# Mutating an antibody against a bacterial glutaredoxin

Our target is a glutaredoxin family protein from a Chloroflexota bacterium: MIRVRLMARPDCGLCDEALGALRRLSRRTSLDIERVDVTRDPDLLGRYLVRVPVLVVGGAELDAAGIDDAAIGRWLDEVAG

We start from this antibody Fv: VH: DVQLQESGPSLVKPSQTLSLTCSVTGDSITSDIWSWIRKFPGNRLEYMGYVSSSGKTYYNPSLKSRISITRDTSKNQYYLDLNSVTTEDTATYYCANLLLEYWGQGTLVTVSA VL: DIVLTQSPATLSVTPGNSVSLSCRASQSILDLLHWYQQKSHESPRLLIKYASFRASGIPSRFRGRGRGTRFRLSINSVETEDFGMYFCQQLYGLPFTFGGGTKLEIK

The site has two parts. The light chain meets the target's Arg9–Gly13 loop and helical Leu49 and Val50, while the heavy chain covers target Thr39 through Leu45. Numbering is sequential along each chain, rather than by an antibody scheme.

Every structure here is predicted and every binding outcome inferred from those predictions, with nothing measured. Each trial makes two mutations in the best design so far.

## Trial 1: light-chain p.Asp31Leu + p.Phe96Trp

Light-chain Asp31 forms a salt bridge with target Arg9, while Phe96 has no consistent contact. Predicted affinity is far lower, and no reliable pose emerges. Leucine cannot pair with arginine's charge, a plausible cause, though the larger tryptophan may contribute. We keep the starting design.

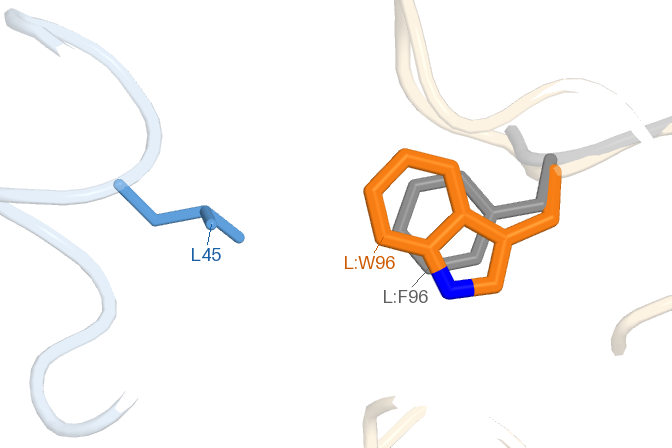
Light-chain p.Phe96Trp is overlaid near target Leu45, with the old side chain gray, the new one orange and the target blue. In every panel, a dashed line is a polar contact in that particular model; the text counts only contacts that most of the models share.

## Trial 2: heavy-chain p.Lys56Arg + light-chain p.Leu32Tyr

Heavy-chain Lys56 pairs with target Asp43, and light-chain Leu32 rests against target Leu49 and Val50. The mutations are expected to hurt badly, leaving the pose uncertain. Arginine preserves the charge, so we might suspect that tyrosine crowds the hydrophobic patch. Neither stays.

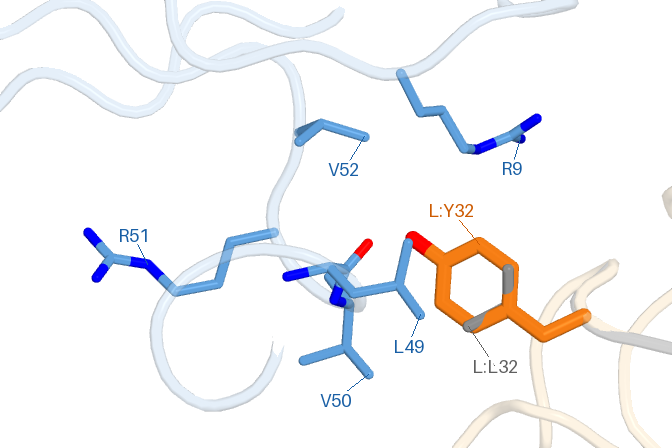
Light-chain p.Leu32Tyr is overlaid beside target Arg9, Leu49 and Val50.

## Trial 3: light-chain p.Asp31Glu + p.Leu91Phe

We return to the light-chain Asp31 bridge with target Arg9, and also change Leu91, which grazes target Leu49. This pair comes out far behind in the prediction, without a dependable pose, and is dropped. Glutamate keeps the charge, but its extra reach, or phenylalanine's bulk, may not fit.

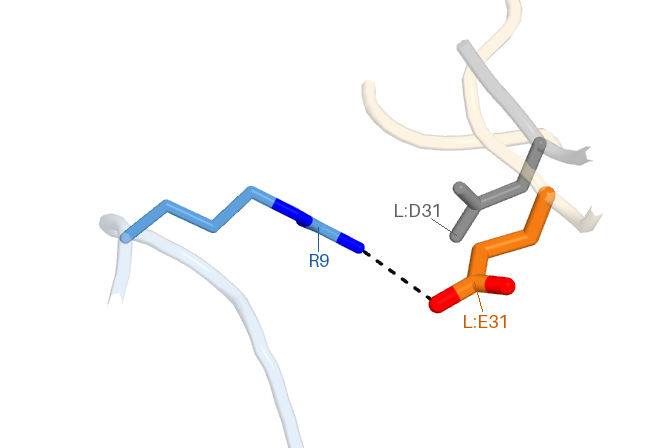
Light-chain p.Asp31Glu is shown with target Arg9.

## Trial 4: heavy-chain p.Tyr50Ala + light-chain p.Leu91Arg

Heavy-chain Tyr50 lies against target Pro42, and light-chain Leu91 sits at the edge of target Leu49. We get a large predicted loss and no settled pose, so both are discarded. Alanine removes a ring from the proline, and arginine brings charge near leucines. Either could be costly.

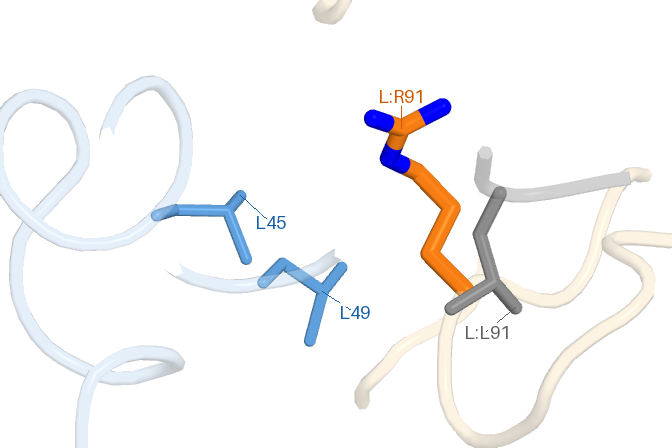
Light-chain p.Leu91Arg appears with target Leu45 and Leu49.

## Trial 5: heavy-chain p.Leu98Phe + light-chain p.Phe53Ile

Heavy-chain Leu98, in CDR-H3, brushes target Thr39 and Leu45, while light-chain Phe53 contacts target Asp11. Predicted affinity is essentially unchanged. Phe98 now packs against Leu45, and Ile53 still reaches Asp11. Both swaps may be tolerated, or their effects may cancel. We stay with the starting design.

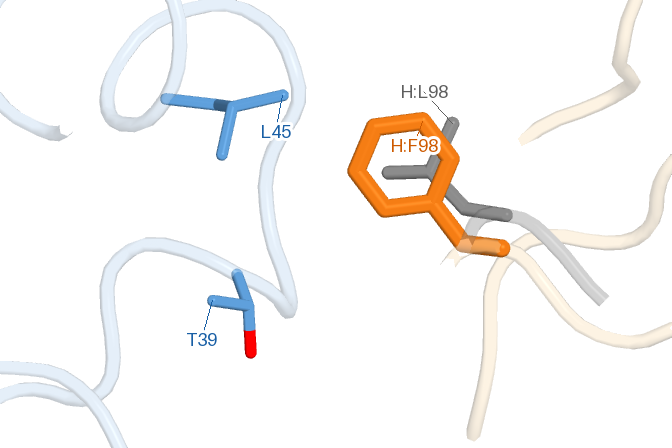
Heavy-chain p.Leu98Phe is shown beside target Thr39 and Leu45.

## Trial 6: heavy-chain p.Ile33Met + light-chain p.Phe53Thr

Heavy-chain Ile33 nestles against target Asp41 and Pro42, and light-chain Phe53 against target Asp11. The variant comes out behind in the prediction and is set aside. Its pose is unreliable, but flexible methionine may fit less snugly, or small threonine may cover too little surface.

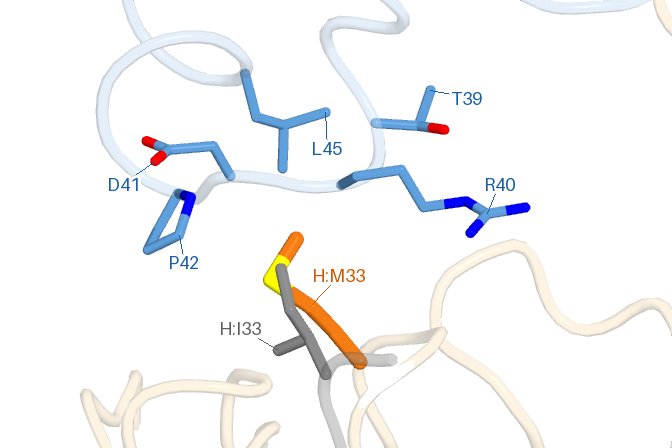
Heavy-chain p.Ile33Met appears with target Thr39 through Pro42 and Leu45.

## Trial 7: light-chain p.Leu30Ile + p.Tyr50Trp

Light-chain Leu30 touches target Val50, and Tyr50, in CDR-L2, leans on target Arg9. The result is a predicted gain, giving a new best design so far.

Ile30 keeps the Val50 contact. Trp50 packs against Arg9 and Asp11 and hydrogen-bonds to the target's Pro10 backbone. Its broad ring and NH donor seem to suit this loop, although we cannot separate its contribution from isoleucine's.

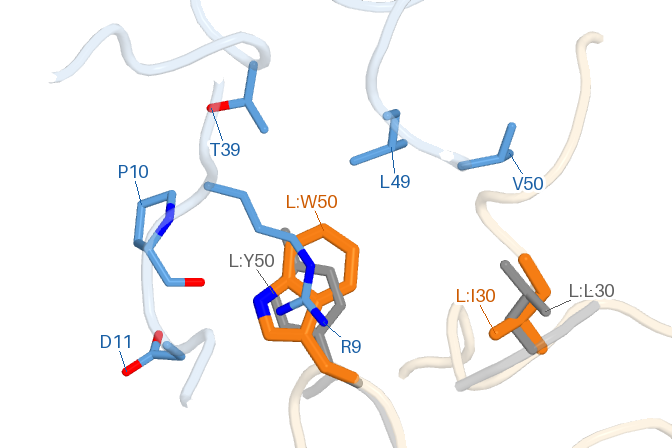
Light-chain p.Leu30Ile + p.Tyr50Trp is shown with target Arg9 through Asp11, Leu49 and Val50.

## Trial 8: heavy-chain p.Ser31Gly + light-chain p.Phe53Tyr

Heavy-chain Ser31 makes a backbone hydrogen bond with target Arg40, and light-chain Phe53 still rests on target Asp11. These mutations are expected to help, and both carry forward.

Gly31 preserves the backbone bond. Tyr53 keeps the Asp11 contact and adds a hydrogen bond to the target's Gly13 backbone. The added hydroxyl is a plausible explanation, though glycine may also contribute.

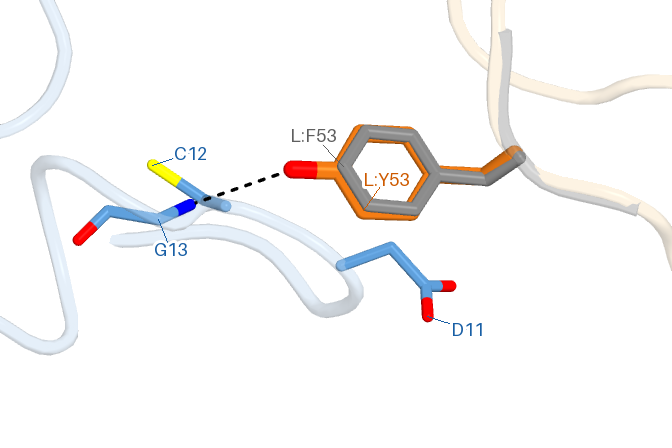
Light-chain p.Phe53Tyr appears beside target Asp11, Cys12 and Gly13.

## Trial 9: light-chain p.Leu32Ile + p.Lys49Arg

Light-chain Leu32 covers target Leu49 and Val50, while framework Lys49 forms a salt bridge with target Asp11. Predicted affinity is lower, so neither mutation stays.

Both new residues keep those contacts. Nearby, light-chain Trp50 picks up contact with Asp11, but Tyr53 loses its bond to Gly13. Even conservative swaps may disturb a neighbour.

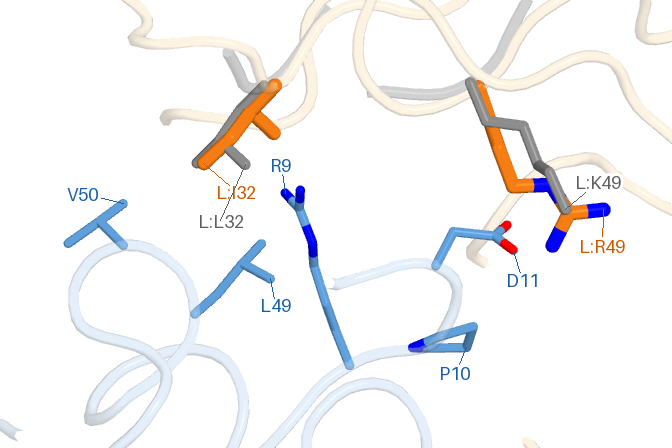
Light-chain p.Leu32Ile + p.Lys49Arg is shown with target Arg9 through Asp11, Leu49 and Val50.

## Trial 10: light-chain p.Asp31Ile + p.Trp50Gln

Light-chain Asp31 and Trp50 both engage target Arg9, with Trp50 also touching target Leu49 and bonding to Pro10. Replacing them brings a large predicted loss, and we keep the originals.

The antibody docks differently: Ile31 skims target Thr39, while Gln50 bonds to that residue's backbone and contacts Leu45. Removing both partners of Arg9 probably releases the loop.

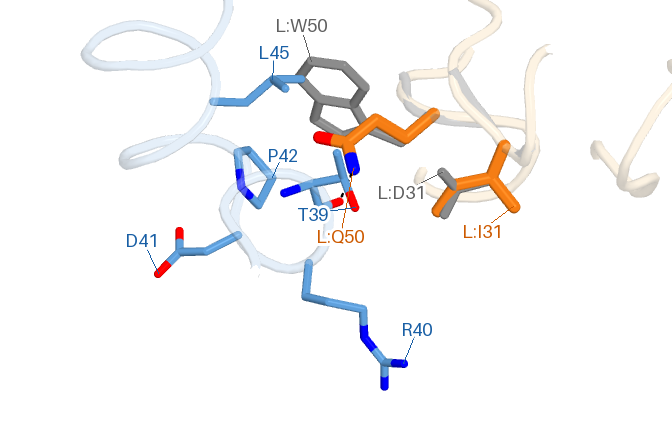
Light-chain p.Asp31Ile + p.Trp50Gln is overlaid near target Thr39 through Pro42 and Leu45.

## Trial 11: heavy-chain p.Ser52Pro + light-chain p.Trp50Tyr

Heavy-chain Ser52 touches target Pro42, and light-chain Trp50 spans target Arg9, Pro10 and Leu49. The variant comes out far behind in the prediction, with no trustworthy pose, and is dropped. The starting design docks with tyrosine here, so proline's constraint on CDR-H2 may add to the cost of losing tryptophan.

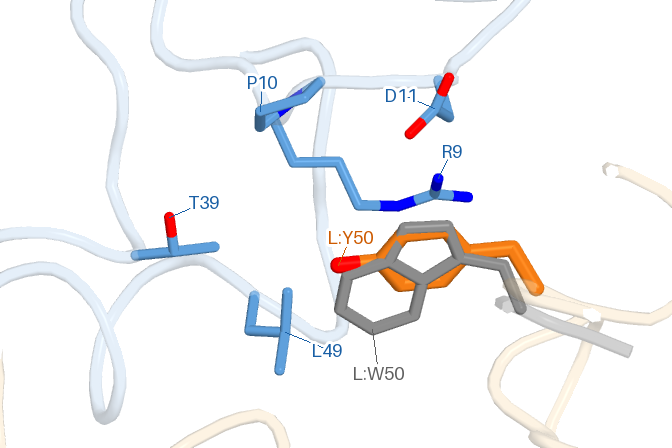
Light-chain p.Trp50Tyr appears with target Arg9 through Asp11, Thr39 and Leu49.

## Trial 12: heavy-chain p.Gly31Trp + light-chain p.Asp31Gln

Heavy-chain Gly31 bonds through backbone to target Arg40, and light-chain Asp31 pairs with target Arg9. Predicted affinity is much lower, and we keep neither change.

The pose shifts, leaving Trp31 without a stable contact and Gln31 bonded to the target's Thr39 backbone. Lost charge, added bulk or both could be responsible.

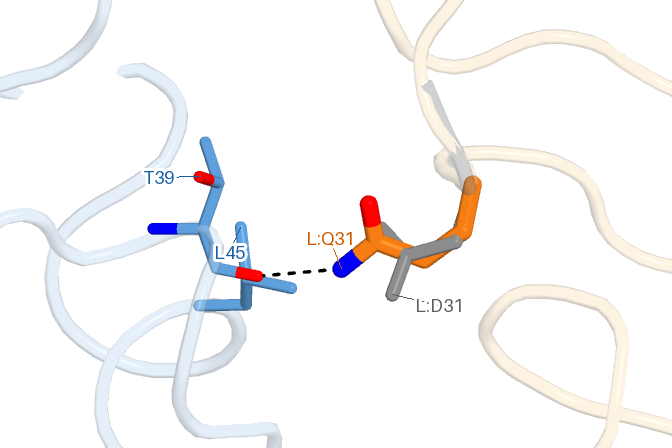
Light-chain p.Asp31Gln is overlaid beside target Thr39 and Leu45.

## Trial 13: heavy-chain p.Ile33Arg + light-chain p.Lys49Arg

Heavy-chain Ile33 now contacts target Arg40, Asp41 and Pro42, while light-chain Lys49 bridges to target Asp11. The pair is expected to hurt severely, gives no clear pose and is discarded. Arg49 kept its bridge in trial 9, so suspicion falls more on the long, charged Arg33.

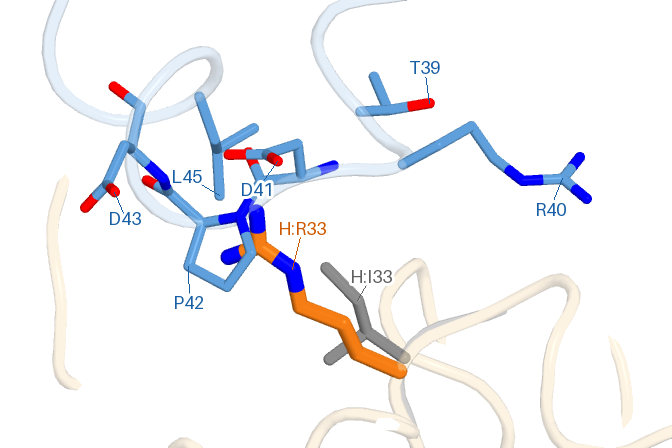
Heavy-chain p.Ile33Arg is overlaid near target Thr39 through Asp43 and Leu45.

## Trial 14: light-chain p.Asp31Gly + p.Trp50Tyr

Again we change light-chain Asp31 and Trp50, the partners of target Arg9. The predicted loss is large and the pose unresolved, so both originals stay. Glycine cannot make the salt bridge, and tyrosine lacked the Pro10 bond in the starting design, which together probably loosens the loop.

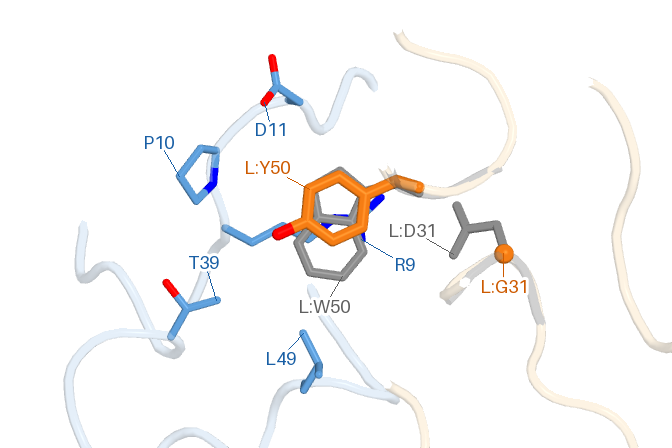
Light-chain p.Asp31Gly + p.Trp50Tyr is overlaid with target Arg9 through Asp11, Thr39 and Leu49.

## Trial 15: heavy-chain p.Gly31Ala + light-chain p.Tyr92Glu

Heavy-chain Gly31 bonds to target Arg40, and light-chain Tyr92, in CDR-L3, lies against target Val50. This variant comes out behind in the prediction and is not kept. Both contacts survive, so they do not explain the result. Perhaps charged glutamate suits valine less well than a ring does.

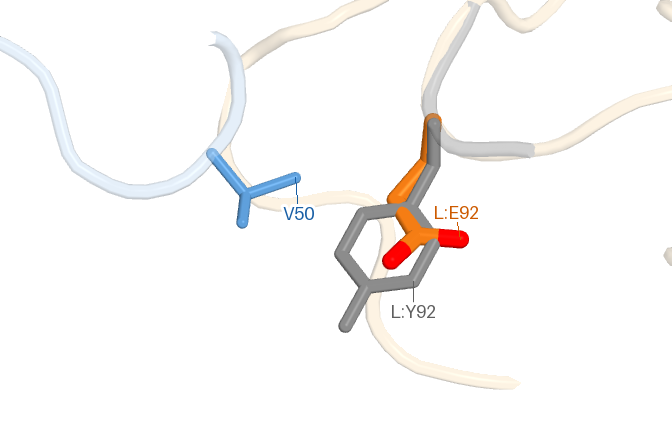
Light-chain p.Tyr92Glu is shown beside target Val50.

## Trial 16: heavy-chain p.Ile33Tyr + light-chain p.Trp50Leu

Heavy-chain Ile33 holds target Arg40 through Pro42, while light-chain Trp50 holds target Arg9, Pro10 and Leu49. Predicted affinity is far lower, and we drop both mutations.

In a different pose, Tyr33 meets target Val50 and Arg51, and Leu50 meets Pro42 and Leu45. Altering both halves of the interface probably undermines the original orientation.

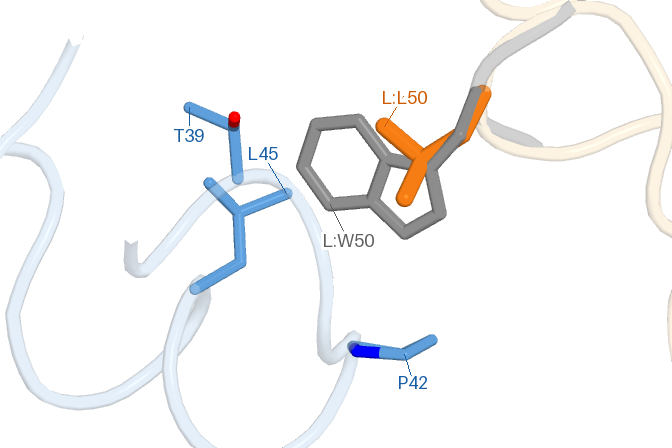
Light-chain p.Trp50Leu is overlaid near target Thr39, Pro42 and Leu45.

## Trial 17: heavy-chain p.Tyr50Phe + light-chain p.Tyr92His

Heavy-chain Tyr50 rests on target Pro42, and light-chain Tyr92 on target Val50. The variant comes out ahead in the prediction and becomes the best design so far. Phe50 and His92 touch the same partners, leaving the gain unexplained by contacts. Both retain a ring, so the hydroxyls appear dispensable.

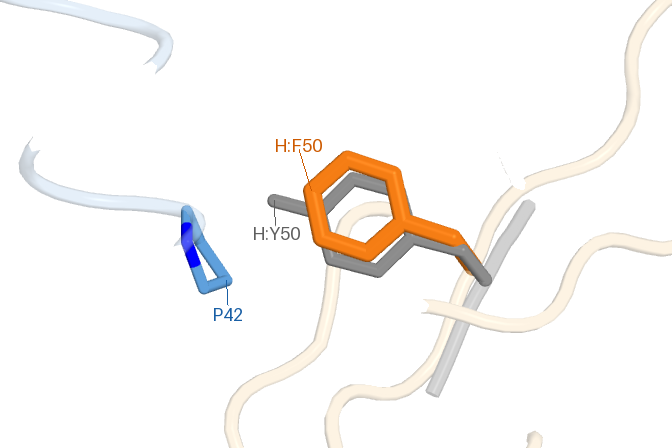
Heavy-chain p.Tyr50Phe appears with target Pro42.

## Trial 18: heavy-chain p.Leu99Phe + light-chain p.Leu32Phe

Heavy-chain Leu99 contacts target Thr39, and light-chain Leu32 contacts target Leu49 and Val50. We see a large predicted loss with no convincing pose, so the leucines stay. As in trial 2, a ring may crowd light-chain position 32, though Phe99 could also interfere.

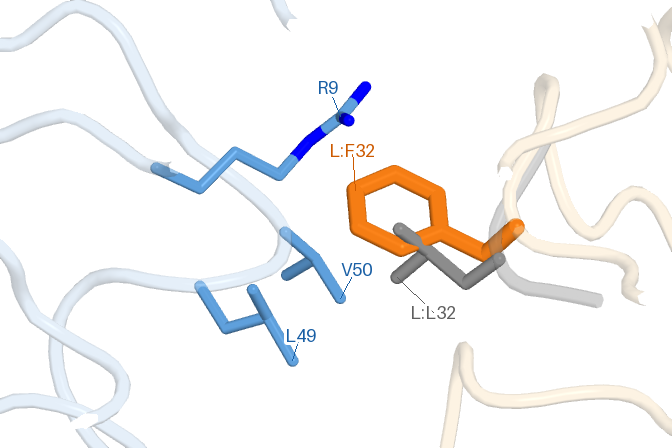
Light-chain p.Leu32Phe is shown with target Arg9, Leu49 and Val50.

## What this target wants from a binder

The overall best design comes from trial 17: VH: DVQLQESGPSLVKPSQTLSLTCSVTGDSITGDIWSWIRKFPGNRLEYMGFVSSSGKTYYNPSLKSRISITRDTSKNQYYLDLNSVTTEDTATYYCANLLLEYWGQGTLVTVSA VL: DIVLTQSPATLSVTPGNSVSLSCRASQSIIDLLHWYQQKSHESPRLLIKWASYRASGIPSRFRGRGRGTRFRLSINSVETEDFGMYFCQQLHGLPFTFGGGTKLEIK

It carries heavy-chain p.Ser31Gly + p.Tyr50Phe and light-chain p.Leu30Ile + p.Tyr50Trp + p.Phe53Tyr + p.Tyr92His. Its modelled interface is confident, and its predicted affinity is far higher than the starting design's.

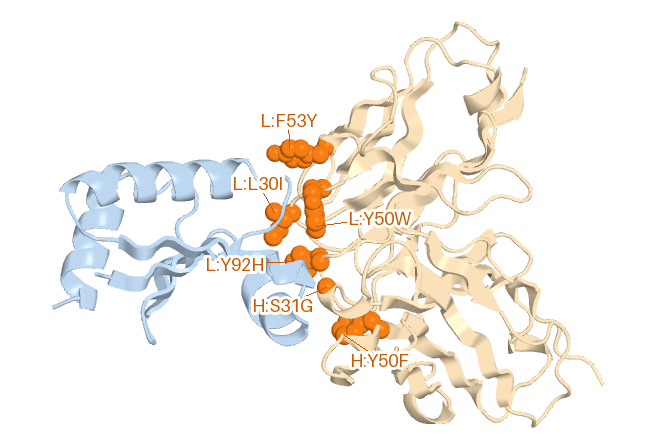
The final complex shows the target in pale blue, the antibody in pale orange and the mutated side chains as orange spheres.

Because mutations come in pairs, individual preferences remain inferences. At the target's Arg9–Gly13 loop, the predictions favor light-chain Asp31 and Lys49 for salt bridges, with Trp50 and Tyr53 combining ring packing and hydrogen bonds to the target backbone. Over target Leu49 and Val50, they favor aliphatic light-chain Ile30 and Leu32, with the His92 ring alongside.

On the heavy chain, they favor Ile33, Phe50 and small Ser52 around target Pro42, Lys56 opposite Asp43, and compact Gly31 at Arg40. Leu98 and Leu99 cover target Thr39, with Leu98 also reaching Leu45.

The predictions argue against replacing light-chain Asp31, even with glutamate, shrinking light-chain Trp50, putting a ring at light-chain position 32, or enlarging heavy-chain Ile33. They favor keeping the charge pairs and close packing, while adding hydrogen bonds to the target loop's backbone.